# Editing a minibinder against the GTP-binding protein YihA/YsxC

The target is YihA/YsxC from Mycoplasmoides, a GTP-binding protein involved in ribosome biogenesis. The binder is a 63-residue miniprotein that meets a patch of its loops and helices.

Target sequence: MARFIIAVTEVEQYPHHDLFECCLIGRSNVGKSSIINALAKSNIAYISKTPGRTQTTNFYDFESFWLIDLPGYGYAKVNSEKREQLTTIIDQYINNRAQLISVIHVCDINVLSKQDLEVKNYLITKFDNYLLVLNKIDKLSYSQQQKQLNLFVNKMNLPLSKILLVSAKKKEQTIKLLNIMKVWTKK

Starting binder: MTEEERLERYQREMSRLAWKRLLKQGLYFIHKDGNYYIYDIDTGEKVASFSSFEDFMKYIERR

The two are predicted to dock like this:
Amino acid sequence: MARFIIAVTEVEQYPHHDLFECCLIGRSNVGKSSIINALAKSNIAYISKTPGRTQTTNFYDFESFWLIDLPGYGYAKVNSEKREQLTTIIDQYINNRAQLISVIHVCDINVLSKQDLEVKNYLITKFDNYLLVLNKIDKLSYSQQQKQLNLFVNKMNLPLSKILLVSAKKKEQTIKLLNIMKVWTKK
Amino acid sequence: MTEEERLERYQREMSRLAWKRLLKQGLYFIHKDGNYYIYDIDTGEKVASFSSFEDFMKYIERR
Repeated sequence: MARFIIAVTEVEQYPHHDLFECCLIGRSNVGKSSIINALAKSNIAYISKTPGRTQTTNFYDFESFWLIDLPGYGYAKVNSEKREQLTTIIDQYINNRAQLISVIHVCDINVLSKQDLEVKNYLITKFDNYLLVLNKIDKLSYSQQQKQLNLFVNKMNLPLSKILLVSAKKKEQTIKLLNIMKVWTKK
Repeated sequence: MTEEERLERYQREMSRLAWKRLLKQGLYFIHKDGNYYIYDIDTGEKVASFSSFEDFMKYIERR
């Protein structure tokens, strides 16, 4: 049974365990908490509608691996000091956590931004186990989903094998995502 | 891939090896502000520190 462990802001606070880690990274409001809850089949991640709330690195125990929820990047409604703090928190985890072997980059299928491309480029230089997850597909028809998928393939310069469309409401898709993470984190 | 990116990947791979080796000995490390600090998991006491990746890895290789 998946469970929340701790929310931290400093490297010294990171919990100790003997499993590999996979992290979620994405813009604010991209729906990471909904994905976490769908993966866990439980409401273990808080879903906030209030931007600017204190941002932490959240650790979840998924039994065979740990899932780490990083603060959202690209808060347009925060000052430059807060934005630098968020970047520092993300960078400290990415660069300090030896157990981190895989990354799930979550984007909104409806919004391709230059910041998402920059983050993709940052991540693929560091990790072989990279997956782009396109969320918020529920309002798009199959044809519209395919159109947006092709846009992301071309603009992000990623093969289809590195992209997965996900709805938190569609069990098959969240099971597939969970299995990918289990394969990556297998000892 | 640039030489800087290759070095970073190498250091990440070696840091994972370091983590595995230290964990078997009841130790963990923190990399912060260019320094590597090694702690005992049970007591929380610092057992060593290094100001370079190279010196850190020399310590790991001896363990």

The site brings together three stretches of the target: V11 to F20, Q92 to I101, and I124 to D128. In the starting design, the binder's first helix runs from target T125 and K126, past A98, to D18 and F20. Its first strand lies against target V11, E12, H16 and N96.

All structures and outcomes here come from computation, and none has been checked by experiment. Each variant is made from the best design so far and compared with it.

## Variant 1: L23R/H31Y

L23R/H31Y gives a predicted loss. In the starting binder, L23 on the helix rests against target D18, while H31 on the strand makes a backbone hydrogen bond to target N96. The variant has no reliable modelled pose, so its contacts are unknown. Arginine might seem a natural partner for an aspartate, but both new side chains are larger and either could be hard to accommodate. The starting design stays.

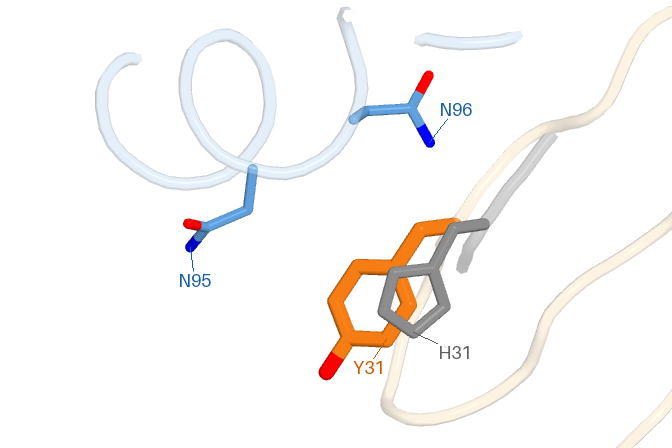
H31Y near target N95 and N96, with the old side chain in gray, the new one in orange and target residues in blue. Throughout, dashed lines are the polar contacts of just the one model drawn; some don't hold up in repeat predictions, and the text doesn't count them.

## Variant 2: L7E/S15R/R21K

With L7E/S15R/R21K, predicted affinity increases. All three positions are on the binder's first helix, where 7 and 21 make no lasting contact with the target before or after. S15 only grazes target A98, and the longer R15 brushes N95 as well. Elsewhere, binder W19 picks up target L19, and binder R16 loses its hydrogen bond to the backbone of target A98.

Arginine's reach may help, as may replacing leucine with a polar residue away from the interface, but no edit can be credited alone. All three are carried forward.

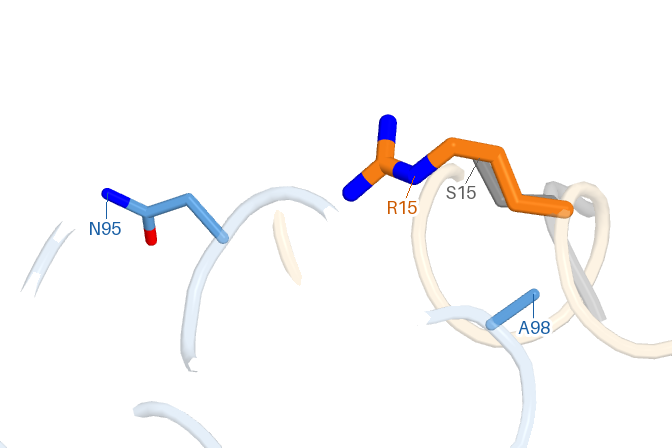
S15R beside target N95 and A98.

## Variant 3: H31A

H31A brings a predicted gain. The binder's histidine both hydrogen-bonds to target N96 and packs against it, while alanine keeps only the packing. The contacts do not explain the improvement, though a small side chain may let the strand settle more comfortably. That reading would also fit the earlier loss with tyrosine here. A31 is kept.

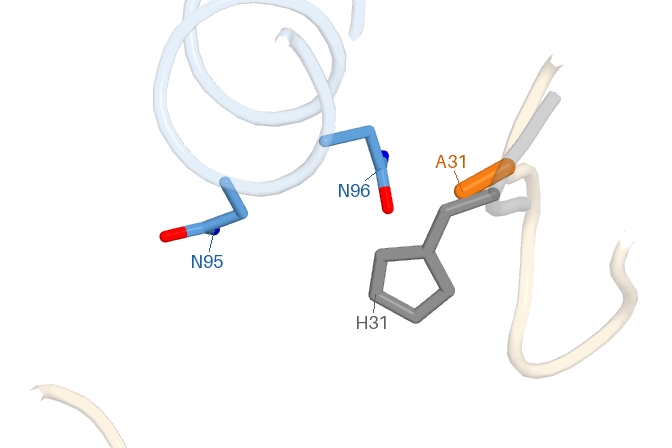
H31A next to target N95 and N96.

## Variant 4: E8D/F29L

Predicted affinity increases with E8D/F29L. On the binder's helix, the shorter D8 keeps the salt bridge that E8 makes with target K126. On the strand, F29 packs against target A98, whereas L29 hardly reaches it.

The larger changes are next door. Binder Y28 gains hydrogen bonds to target R97, Q99 and the backbone of P15, while binder I30 and A31 ease away from target V11 and N96. The smaller residue at 29 may let the strand shift, though the two edits are not tested separately. Both join the best design so far.

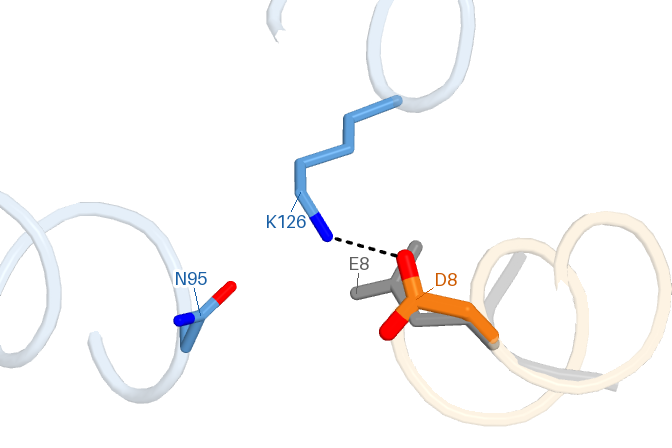
E8D with target K126 and N95.

## Variant 5: E5P/R16E/L23M

E5P/R16E/L23M produces a large predicted loss, and the binder adopts a different pose. Binder E5 and L23 lie against target T125 and D18, but P5 and M23 find no stable partner. Binder R16 packs among target F20, A98 and I101, whereas E16 ends up against P159 and hydrogen-bonded to S161.

These new contacts lie outside the original site and probably reflect a displaced binder. Charge reversal at 16 or proline in the helix could each contribute. The edits are dropped.

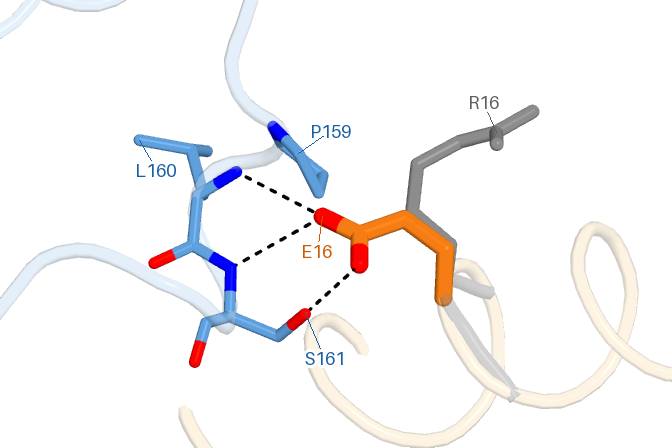
R16E near target P159, L160 and S161, with the old binder laid onto the new pose.

## Variant 6: D42K

D42K leaves predicted affinity about the same. Position 42 is in a binder loop, and neither aspartate nor lysine makes steady contact with the target, which probably explains why reversing the charge matters so little. D42 stays.

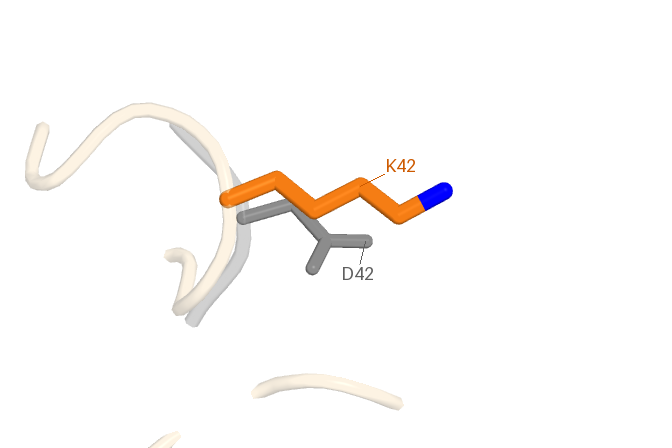
D42K, with no target residue close enough to be drawn.

## Variant 7: R16T

Predicted affinity decreases sharply with R16T, and the model cannot place the binder with confidence. The long arm of binder R16 normally lies against target F20, A98 and I101, a reminder that arginine offers a packing surface as well as a charge. Threonine is probably too short to fill that space, and its branched shape is less suited to a helix. R16 is retained.

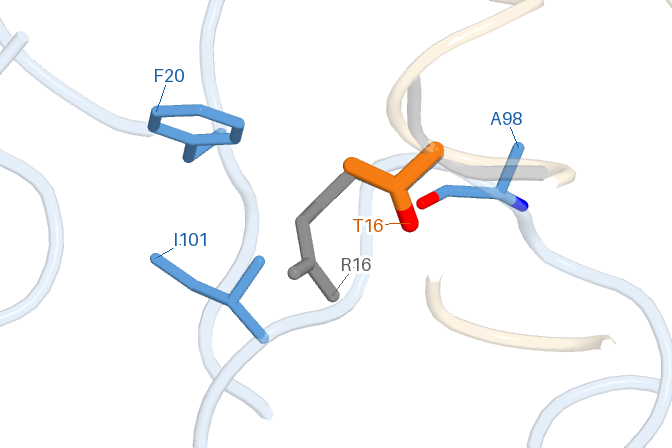
R16T near target F20, A98 and I101, with the variant laid onto the earlier design's pose.

## Variant 8: E5K/R9E/K32E

The triple charge reversal E5K/R9E/K32E causes a large predicted loss, with no dependable pose. Before the edits, binder E5 rests on target T125. Binder R9 hydrogen-bonds to the backbone of target I124 and T125 and forms a salt bridge with D128. Binder K32 packs against target V11 and E12, pairing with the latter's charge.

Glutamates at 9 and 32 would face acidic partners, so repulsion is a plausible cause, although the blame cannot be divided. None of the edits is kept.

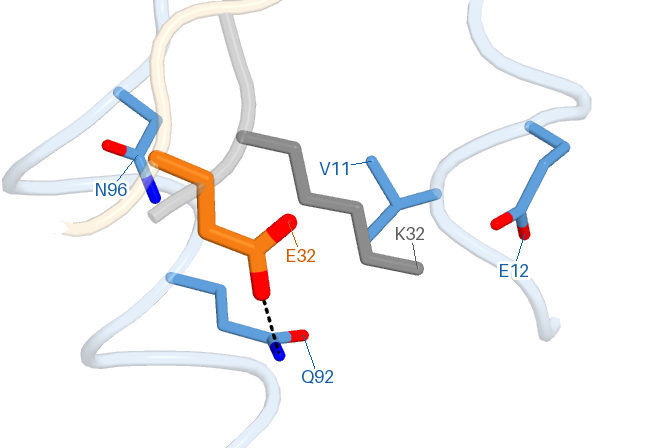
K32E with target V11, E12, Q92 and N96.

## Variant 9: R15F

For R15F, the result is a steep predicted loss. In the best design so far, binder R15 hydrogen-bonds to the backbone of target N95. Phenylalanine cannot do that, and packs against target N96 and A98 instead.

Other contacts rearrange. Binder W19 loses target L19, Y28 loses target Q99 and K32 loses target V11. Meanwhile binder Y28 bonds to the backbone of target Y14, A31 packs on target N96, and K32 pairs with target E10. Since serine is workable at 15, the trouble may be the rigid ring disturbing the fit as much as the missing bond. R15 stays.

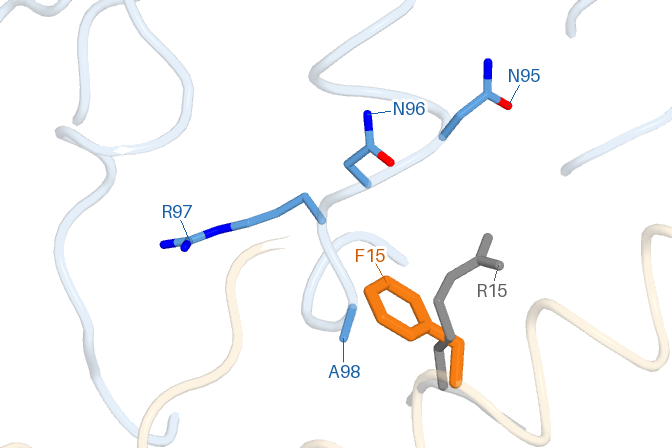
R15F beside target N95, N96, R97 and A98.

## Variant 10: L17K/K20Q/G44K

L17K/K20Q/G44K makes little difference to predicted affinity. Binder positions 17, on the helix, and 44, in a loop, stay clear of the target. Q20 lies against target F20 as K20 does, suggesting that this contact needs no positive charge. Binder Y28 loses its hydrogen bond to target Q99 at no evident net cost. The best design so far is unchanged.

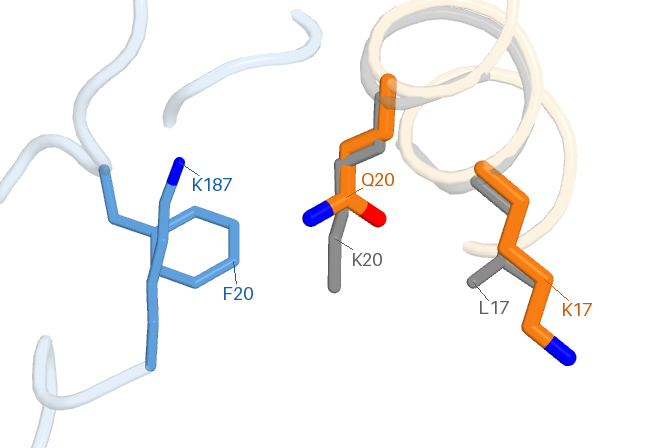
K20Q and L17K, with target F20 and K187.

## Variant 11: R9A/R16K/K20R

R9A/R16K/K20R leads to a large predicted loss. Alanine at binder position 9 gives up arginine's links to target I124, T125 and D128. Binder K16 still reaches target F20 but no longer packs against A98 or I101. Binder R20 keeps the contact with target F20, and Y28 lets go of target Q99.

The contacts point toward positions 9 and 16, without separating them. Keeping the charge at 16 does not appear sufficient to keep its packing. The variant is set aside.

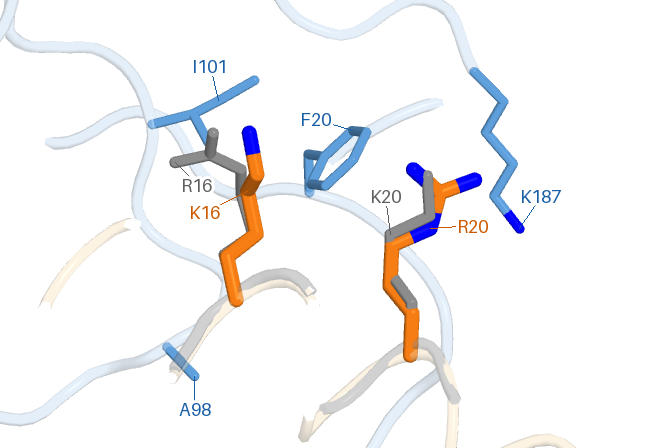
R16K and K20R with target F20, A98, I101 and K187.

## Variant 12: K20E/A31P

Predicted affinity decreases greatly with K20E/A31P. Binder E20 still packs against target F20, and P31 packs against target N96, which A31 only skims. However, binder Y28 loses its hydrogen bond to the backbone of target P15, and binder D33 loses one to target N96.

Proline restricts the backbone and lacks an amide hydrogen, so it may distort the strand. An acid at 20 could also be unwelcome near target D18. Neither edit is carried forward.

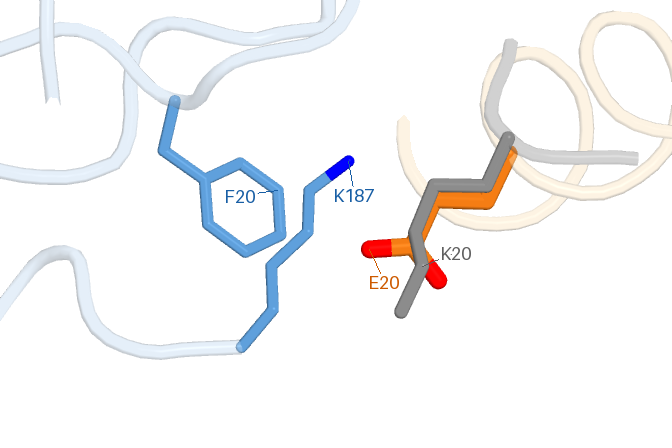
K20E with target F20 and K187.

## Variant 13: R16E

On its own, R16E gives a large predicted loss and no trustworthy pose. This edit is therefore enough for a loss like that of variant 5. Glutamate is shorter than arginine and would put a negative charge against the nonpolar side chains of target F20, A98 and I101. Together with threonine's result, this suggests that the spot favors arginine's reach and shape. R16 remains.

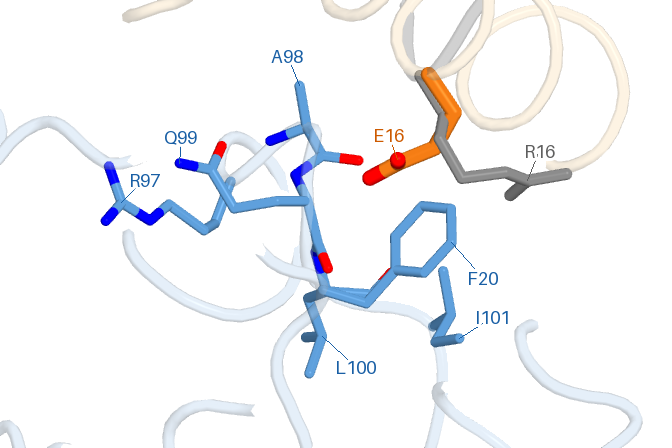
R16E near target F20 and R97 to I101, with the variant laid onto the earlier design's pose.

## Variant 14: R12E/L23V/K32Q

R12E/L23V/K32Q results in a heavy predicted loss, leaving the binder's placement uncertain. Binder R12 sits near the like charge of target K126, so an acid might look attractive. But that arginine also hydrogen-bonds to the backbone of target I94 and packs against K126 and F127, roles that glutamate is unlikely to fill.

Valine also shortens the side chain resting on target D18, and glutamine cannot keep the salt bridge to target E12. Any of these could matter, and all are discarded.

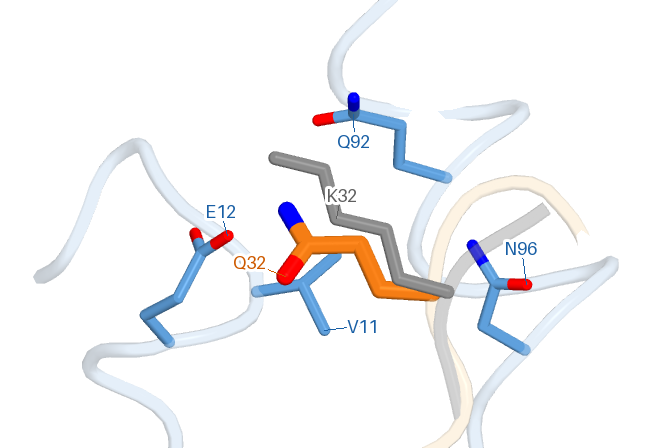
K32Q near target V11, E12, Q92 and N96, with the variant laid onto the earlier design's pose.

## Variant 15: W19Q

With W19Q, predicted affinity decreases substantially. The binder's tryptophan spreads across target D18, L19, F20, A98 and Q99, while glutamine reaches only A98. Binder K20, K32 and D33 also lose contacts with target F20, E12 and N96, respectively.

Added packing of binder I30 on target V11 and A31 on target N96 does not compensate. The broad ring seems to bridge two target loops in a way that a slim polar side chain cannot. W19 stays.

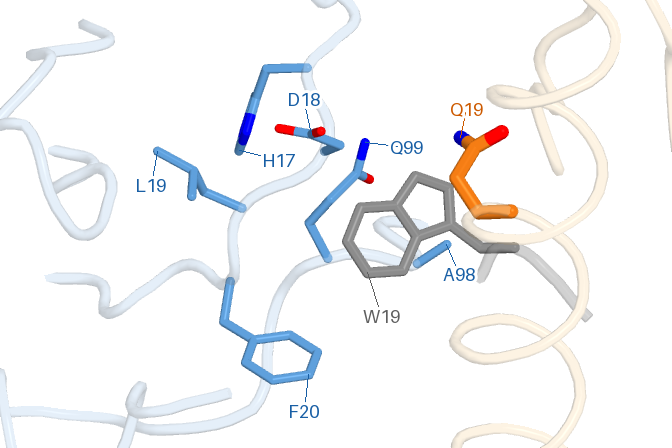
W19Q with target H17 to F20, A98 and Q99.

## Variant 16: K20Q/G44K

Predicted affinity is essentially unchanged by K20Q/G44K. Binder Q20 again takes lysine's place against target F20, and loop position 44 remains out of contact. Binder R16 slips off target I101, so that particular contact seems dispensable. The similar outcome of variant 10 suggests that L17K contributes little. These edits are not adopted.

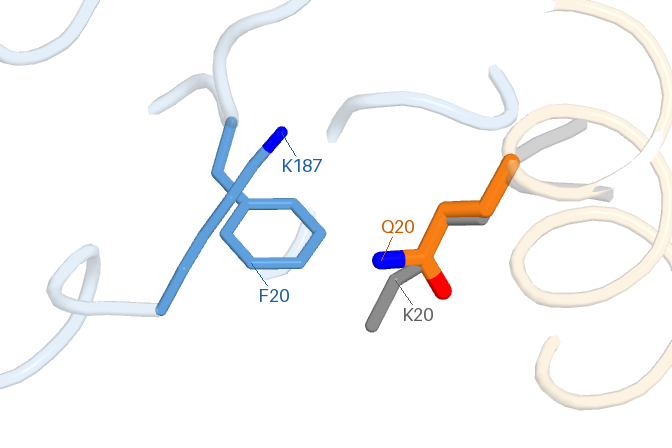
K20Q with target F20 and K187.

## Variant 17: M1W/R15F/D33N

M1W/R15F/D33N gives a large predicted loss and no confident placement. Binder M1 has no steady target contact to lose. R15 bonds to the backbone of target N95, and loop residue D33 hydrogen-bonds to target N96 through both backbone and side chain. R15F alone already causes a large predicted loss, so little can be learned about the other two edits. The variant is dropped.

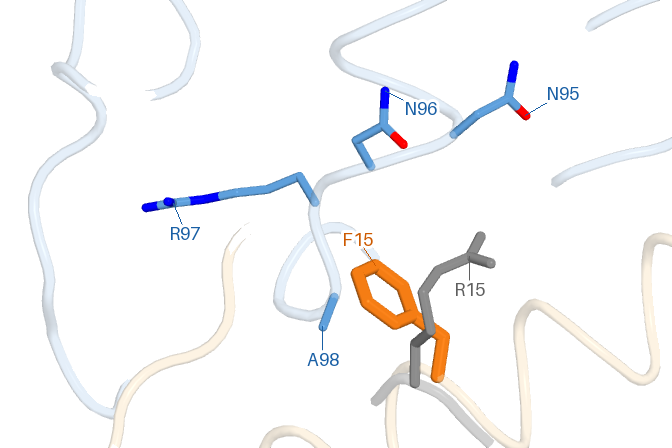
R15F near target N95 to A98.

## The final design

The best design overall is variant 4, which carries L7E/E8D/S15R/R21K/F29L/H31A. It shows a large predicted gain over the start and has a confidently modelled interface.

Final binder: MTEEEREDRYQREMRRLAWKKLLKQGLYLIAKDGNYYIYDIDTGEKVASFSSFEDFMKYIERR

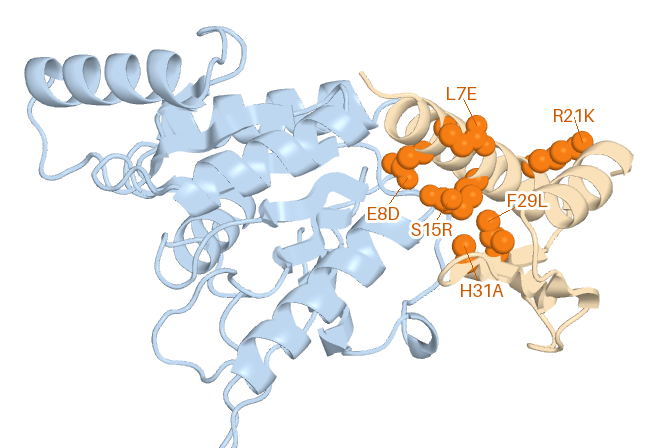
The final complex, with the target in pale blue, the binder in pale orange and side chains that differ from the start as orange spheres.

## What this target wants from a binder

The predictions favor a helix with arginine at 16, packed against target F20 and A98, and tryptophan at 19, spanning the loops around those residues. At 15 they favor arginine, which reaches the backbone of target N95, over phenylalanine. Single edits support all three choices.

Combined edits give weaker support for keeping binder R9 against target I124, T125 and D128, R12 against target I94 and F127, and K32 against target E12. Either acid at binder position 8 pairs with target K126. On the strand, the favored arrangement has alanine at 31 and Y28 bonding into the target's loops, with D33 just beyond it holding target N96.

Glutamine is tolerated at binder position 20, as is lysine at 17, 42 and 44. The predictions argue against shortening the side chains at 16 or 19 or placing an aromatic ring at 15. More tentatively, they disfavor acids at 9, 12 and 32, and tyrosine or proline at 31.